Changing a nanobody against bacterial thioredoxin

The nanobody covers a largely hydrophobic patch of thioredoxin, formed by an exposed β-strand and the C-terminal helix beside it. All structures and effects described here come from computer prediction, and none has been checked by experiment.

Target sequence: MVQLTRENFDEEVTEAVGRVLVDFWGPGCGPCRVMESVLEAVAARHPEVKVAQLDVAEHPDIAWAFRIVSVPTLLLFRDGVPVGEIVGAVPASRVEKLLAAA

Starting nanobody, numbered sequentially along the chain: QVQLVESGGGLVQAGASLRLSCAASGSINLSNPIVMGWYRQAPGKQRELVAAINFQYGGTNYADSVKGRFTISRDRAKNMVYLQMNSLKPEDTAVYYCNFQEERGGMILYSWGQGTQVTVSS

Co-folded model of the target and the binder:
Amino acid sequence: MVQLTRENFDEEVTEAVGRVLVDFWGPGCGPCRVMESVLEAVAARHPEVKVAQLDVAEHPDIAWAFRIVSVPTLLLFRDGVPVGEIVGAVPASRVEKLLAAA
Amino acid sequence: QVQLVESGGGLVQAGASLRLSCAASGSINLSNPIVMGWYRQAPGKQRELVAAINFQYGGTNYADSVKGRFTISRDRAKNMVYLQMNSLKPEDTAVYYCNFQEERGGMILYSWGQGTQVTVSS
Repeated sequence: MVQLTRENFDEEVTEAVGRVLVDFWGPGCGPCRVMESVLEAVAARHPEVKVAQLDVAEHPDIAWAFRIVSVPTLLLFRDGVPVGEIVGAVPASRVEKLLAAA
Repeated sequence: QVQLVESGGGLVQAGASLRLSCAASGSINLSNPIVMGWYRQAPGKQRELVAAINFQYGGTNYADSVKGRFTISRDRAKNMVYLQMNSLKPEDTAVYYCNFQEERGGMILYSWGQGTQVTVSS
């Protein structure tokens, strides 16, 4: 999975063509570890979708820009714009539904 | 699918007013929580929230940079939202996008319009 930073966010997300699924996570977050395992499985099944992560503690300005108020939060981008969101840890089937809906 | 069509943009001088309109059509389920709003994007920047309105109940939220100058409103019967922009400044220059957010099935789904250009000359 791609690790997002202030330096690469525009290249990896904003300017990317296609879908990017971003996991906003933070240290000391048990549910965030659950979502990491879920997202590894989703990434393996969907090579056409870029799966990326952003540490909100290291990059609070980016989290603020997208109005992330809790972790974990998944934000799905298409062609650089947000198109869908899931708050909280969810099973892979819910992530699959988000990919299908948006 | 929800489709959004913006109108009302243009080129104006600083201090002028503009009114943007957004028409929503398609599969709209008023049983779900719906927030509509306006975002703007200047070249090389992320889209930023300008104003949002709870479509059912009318509660509003504004970016600090536009408070007191911009007013969002809605017409539920026509599925319309409006942005009245007064005392325009050159820094308000951007493409303004209508946004529709629907909460369903444990997800928030976003729809976007094509955008309308607002240019404020000094």

The binder's CDR3 runs along the target strand, with I108 pairing backbone to backbone with E85, and Y110 with V83. Binder M107 and L109 rest on the target helix. From the framework, W112 meets target P82, while Q46, R47 and L49 reach target D10, V81 and R67, respectively. Each step changes the binder and is compared with the parent, the best design so far.

1. What does Y110→H do in CDR3? Predicted binding is much weaker. The tyrosine lies across target P82, V83, G84 and E85 and hydrogen-bonds to E85, whereas the histidine variant cannot be placed reliably. A smaller, more polar ring probably suits this mostly nonpolar stretch poorly.

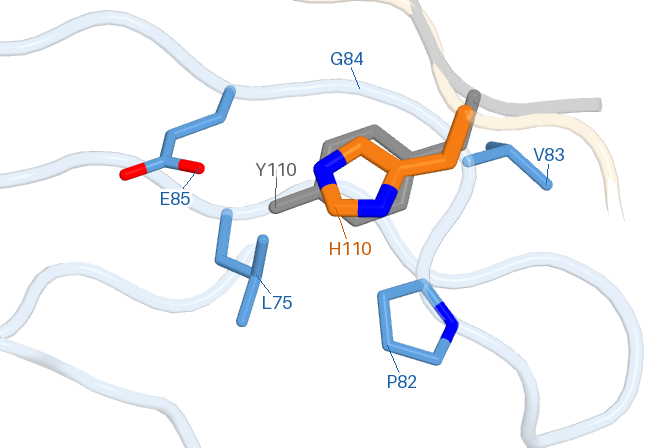
Y110→H beside target P82 to E85, with the old side chain gray, the new one orange and target residues blue. The close-ups each come from a single predicted structure, whose polar contacts are dashed; the text counts only contacts that most of the models share.

2. How does Y110→M compare with the parent? It is predicted to be neutral, so tyrosine stays. Methionine keeps the packing on target P82 and V83 and the backbone bond to V83, but gives up G84 and E85. Binder W112 shifts its packing from target P82 to V81. Hydrophobic cover seems to matter more here than an aromatic ring or the bond to E85.

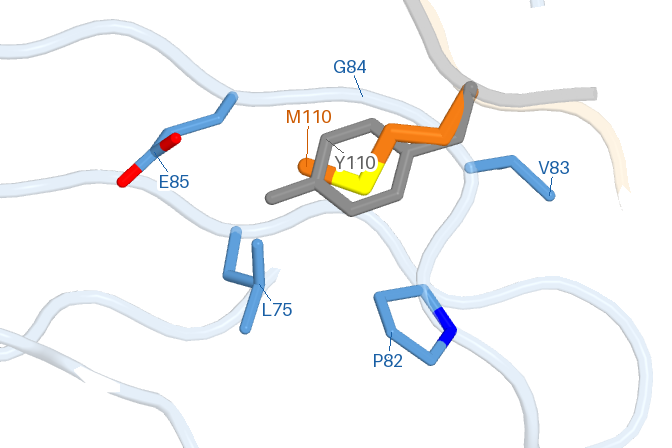
Y110→M with target L75 and P82 to E85.

3. What follows from M107→A? This change is expected to hurt badly. Methionine reaches from CDR3 to target K97 and L98, and with alanine no dependable binding arrangement emerges. A lone methyl group presumably cannot replace a long side chain nestled against leucine and the hydrocarbon stem of lysine.

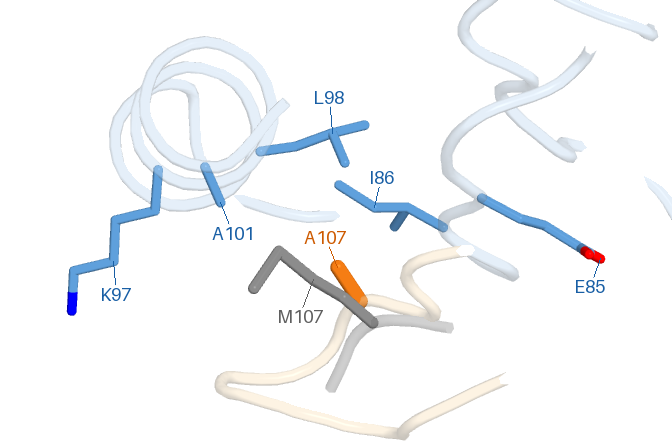
M107→A with target E85, I86, K97, L98 and A101.

4. How does I108→V + Y110→E fare? The pair is predicted to be strongly deleterious. Both original residues line the target strand, and the variant has no trustworthy placement. Glutamate would bring negative charge onto a nonpolar surface near target E85, a plausible cause, although the two changes are not separated.

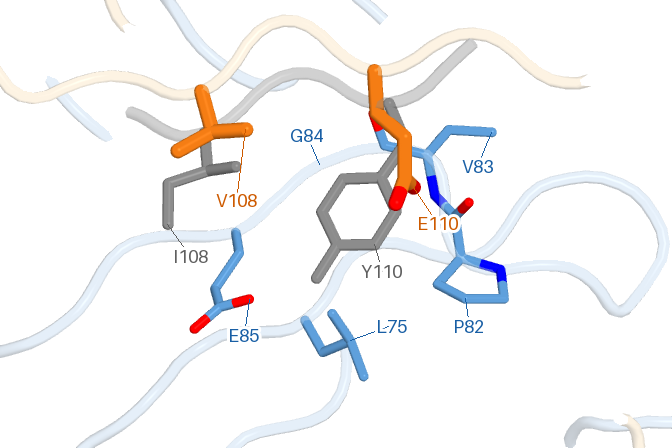
Y110→E + I108→V laid onto the parent's pose, with target P82 to E85.

5. What about R104→Y + Y110→K? Predicted binding is far weaker, and the binder's position is again uncertain. R104, in CDR3, has no stable target contact in the parent, so suspicion falls on putting a charged lysine over target P82 and V83. The change at 104 could still contribute.

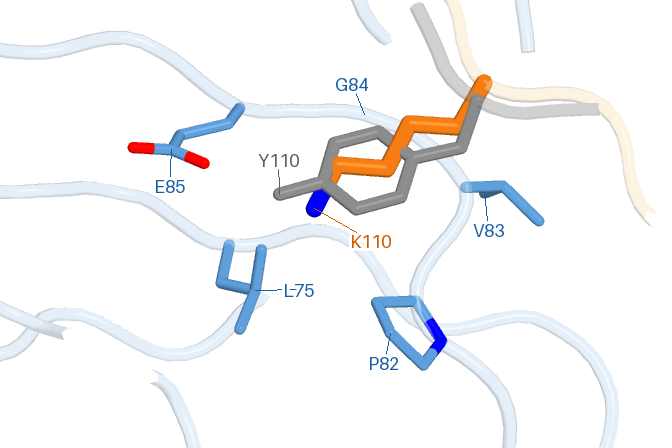
Y110→K laid onto the parent's pose, with target P82 to E85.

6. Does N61→R in CDR2 make a difference? The predicted effect is neutral, and the change is not kept. Asparagine only grazes target R67, and arginine puts a second positive charge near it. Any repulsion appears to cost little, perhaps because both flexible side chains lie at the rim of the interface.

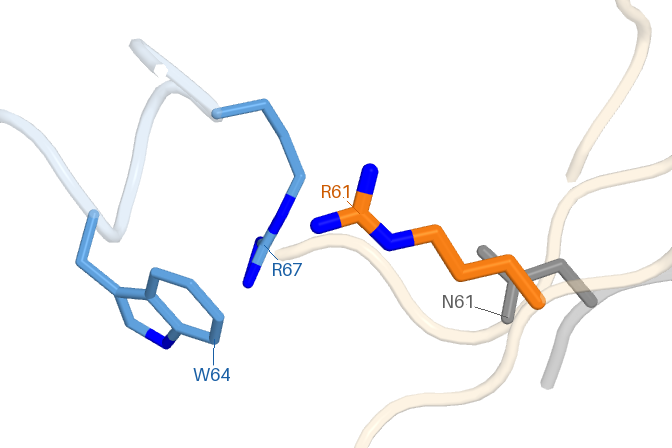
N61→R with target W64 and R67.

7. What is the effect of G105→D in CDR3? It is predicted to be beneficial and joins the parent. Both glycine and aspartate merely brush target R94, so the contacts do not explain the gain. A negative charge near the basic R94 and K97 might help at a distance, or aspartate might steady the loop.

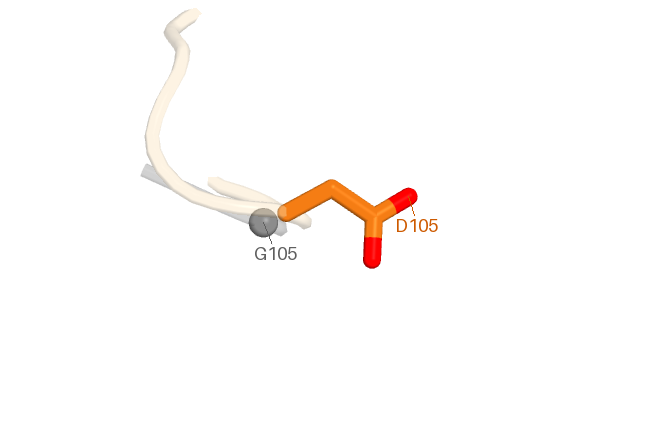
G105→D, with no target residue close enough to be drawn.

8. With D105 in place, what does I108→T + Y110→M do? Predicted binding is about the same, and the parent stands. Both backbone bonds to the target strand survive, while side-chain contacts with G84 and E85 disappear. Binder D105 gains a backbone hydrogen bond to target R94, and binder M107 loses contact with target A101.

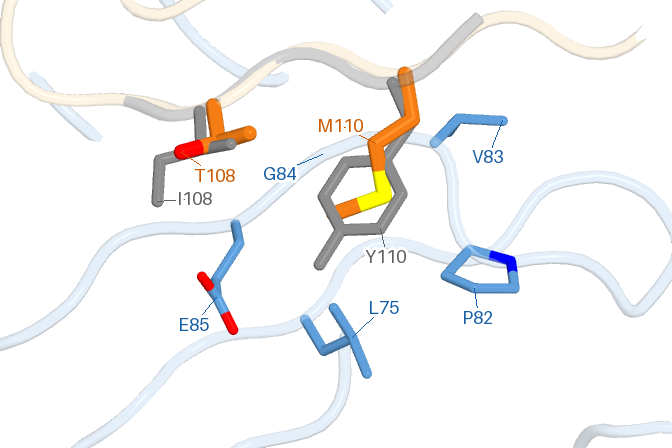
Y110→M + I108→T with target P82 to E85.

9. And I108→T alone? It too is predicted to be neutral and is set aside. Threonine keeps the backbone bond to target E85 without isoleucine's packing. Binder Y110 also loses its hydrogen bond to E85, and M107 its contact with target A101. These contacts seem dispensable.

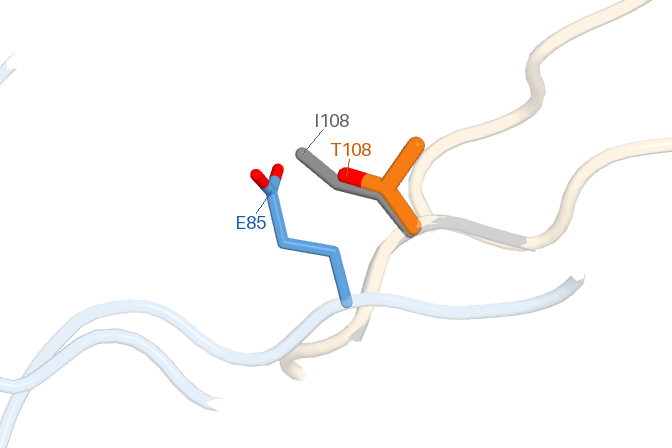
I108→T beside target E85.

10. How does Y57→G + Y110→M perform? Predicted binding is stronger, and both changes carry forward. Position 57, in CDR2, makes no lasting target contact with either residue. M110 holds target P82 and V83 but drops G84 and E85, and binder M107 leaves target A101. Methionine's earlier neutrality hints at an indirect effect of glycine, but Y57→G is never tried alone and no new contact accounts for the gain.

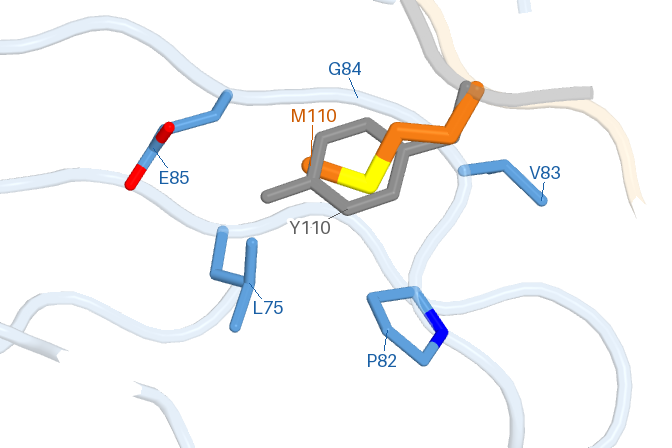
Y110→M with target L75 and P82 to E85.

11. What happens with D105→L? The change is expected to hurt. Leucine makes a backbone hydrogen bond to target R94, which aspartate only skims, yet that does not compensate. Losing the charge, or leaving a greasy side chain exposed, may be the cost.

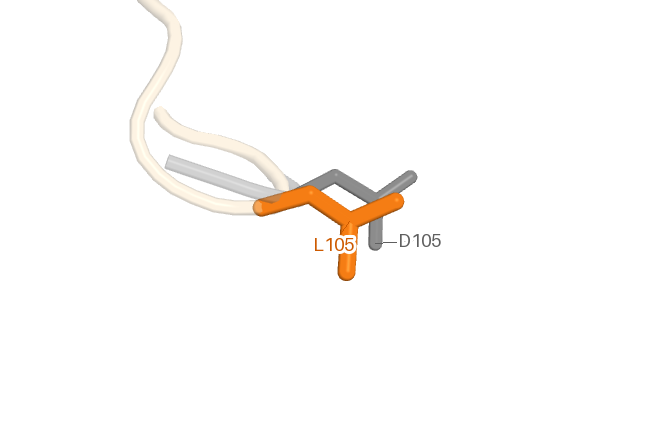
D105→L, with no target residue near enough to show.

12. What does L109→V do in CDR3? Predicted binding is much weaker. Leucine sits against target A101, whereas valine makes only glancing contact with V83 and A101. Valine is one carbon shorter and branches next to the backbone, so it probably fails to fill the space between the target's strand and helix.

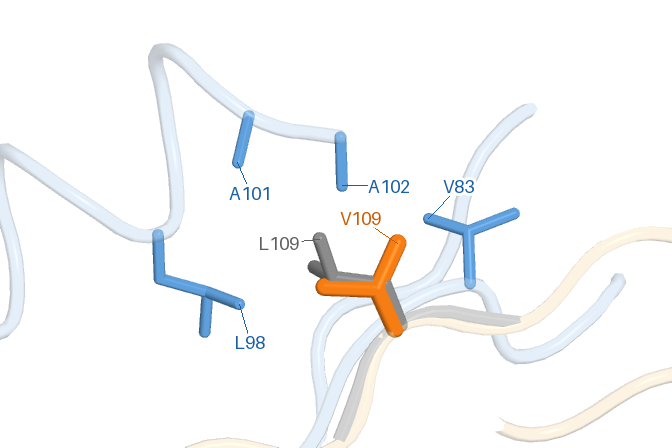
L109→V with target V83, L98, A101 and A102.

13. How does the loop respond to D105→P? This is predicted to be strongly deleterious. The faint contact with target R94 vanishes, and the binder sits differently on the target. Proline removes the charge and restricts the backbone, which may disturb how CDR3 presents its neighbouring residues.

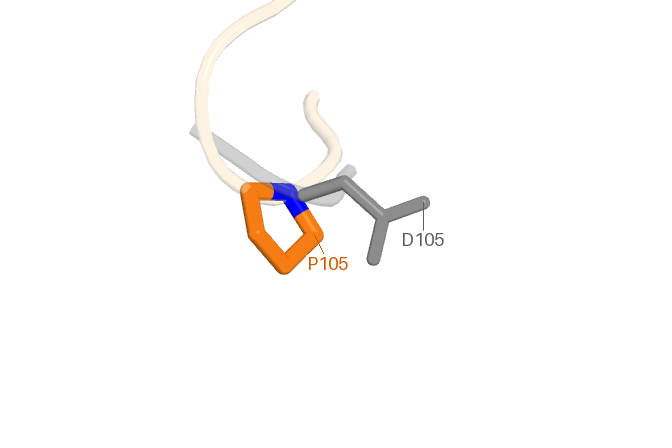
D105→P, with the old binder laid onto the new pose and no target residue close enough to draw.

14. What comes of I108→L + L109→F? Together they are expected to hurt. L108 keeps the backbone bond to target E85 but loses the packing there, and F109 touches target L98 as well as A101. Binder M110 gains target G84, while Q46 loses its hydrogen bond to target D10. The ring may be too bulky for its site, though neither change is isolated.

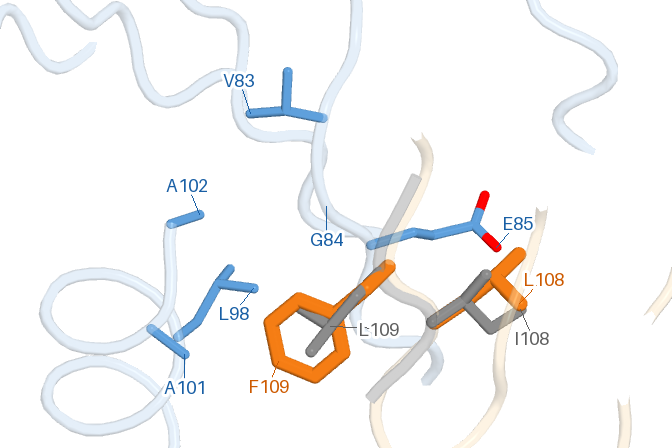
L109→F + I108→L with target V83 to E85, L98, A101 and A102.

15. What does I108→T do now that the parent has G57 and M110? It is predicted to be beneficial and is kept. The backbone bond to target E85 persists without isoleucine's packing, and the binder also loses the Q46 bond to target D10 and M107's contact with target I86. These losses do not explain the gain, though a small, polar, strand-favoring residue may suit a place beside glutamate. The same change is neutral in step 9, so its value seems to depend on the surrounding sequence.

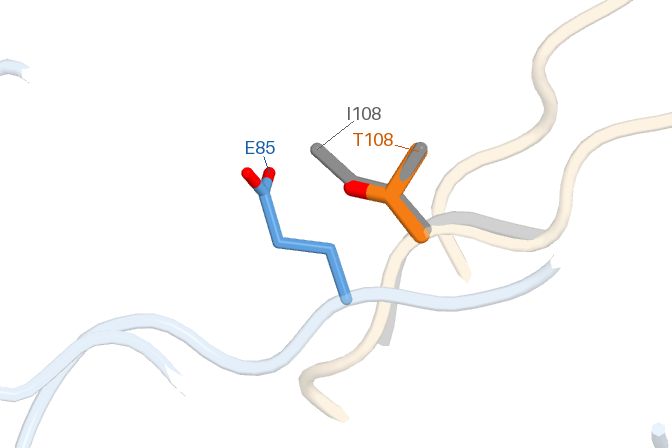
I108→T next to target E85.

16. How does T108→H fare? Predicted binding is weaker, although the backbone bond to target E85 remains. Binder D105, M107 and M110 gain contacts with target R94, I86 and G84, respectively, while W112 stops packing on target P82. That loss may matter, but the cause is unclear, and extra contacts evidently do not ensure a better prediction.

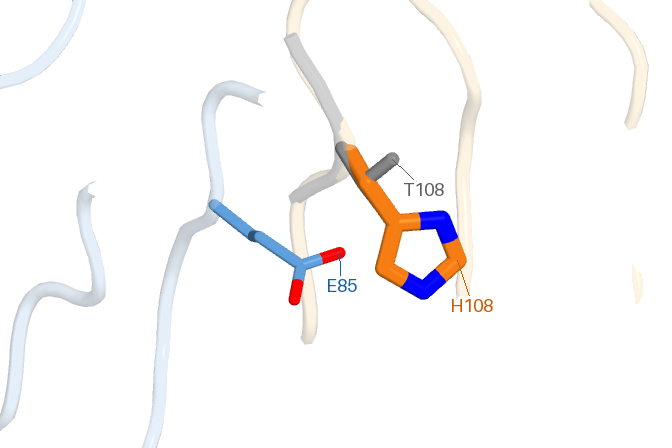
T108→H beside target E85.

17. What about T108→R? It is predicted to be neutral, so threonine stays. Arginine keeps the backbone bond, lies against target E85 and forms a salt bridge with it, and binder M110 gains target G84. An exposed salt bridge often yields little, since both charges give up water and freedom of movement.

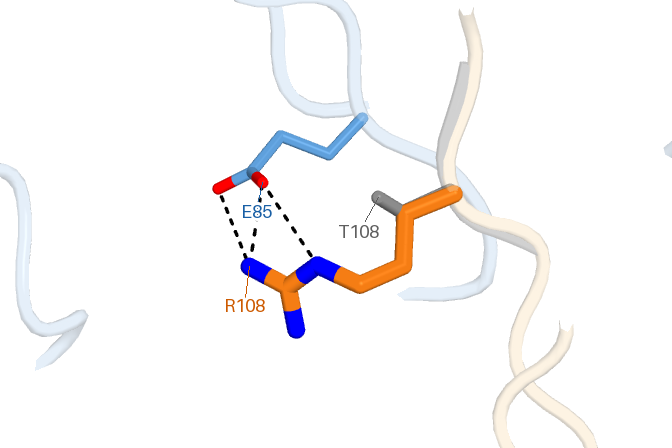
T108→R beside target E85.

18. What is the effect of L109→R? The change is expected to hurt severely. Leucine's contact with target A101 gives way to a complex that cannot be modelled with confidence. A long, charged side chain is probably a poor match for the site that rewards leucine's compact, nonpolar shape.

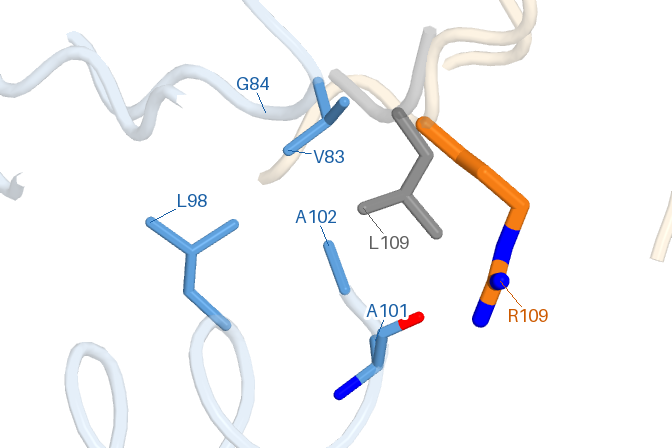
L109→R laid onto the parent's pose, with target V83, G84, L98, A101 and A102.

The best design is the one from step 15, carrying Y57→G + G105→D + I108→T + Y110→M. Its predicted binding is much stronger than that of the starting nanobody, with moderate confidence in the modelled interface.

Final sequence: QVQLVESGGGLVQAGASLRLSCAASGSINLSNPIVMGWYRQAPGKQRELVAAINFQGGGTNYADSVKGRFTISRDRAKNMVYLQMNSLKPEDTAVYYCNFQEERDGMTLMSWGQGTQVTVSS

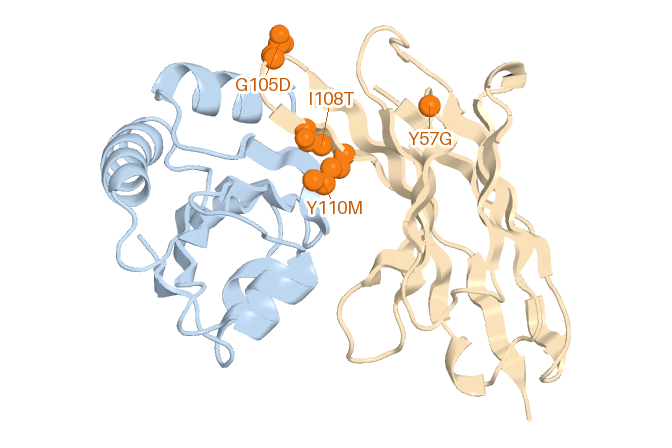
The final complex, with the target pale blue, the binder pale orange and side chains that differ from the start as orange spheres.

For this target, the predictions favor a CDR3 that pairs with the exposed strand, through backbone bonds from binder 108 to target E85 and from binder 110 to target V83. Hydrophobic side chains complete the interface: a long one such as methionine at 107 against target K97 and L98, leucine at 109 against A101, and methionine or tyrosine at 110 over P82 and V83. In the final model, framework W112 also covers target V81 and P82, and Q46 rests on target F66, though neither is varied.

Position 108 is more permissive, with threonine preferred in the final context and arginine about equal. Aspartate is favored at 105, and glycine at 57 has support only in combination. The predictions argue against alanine at 107, valine or arginine at 109, histidine at 108 or 110, and leucine or proline at 105. On the weaker evidence of paired changes, they also discourage charge at 110 and phenylalanine at 109.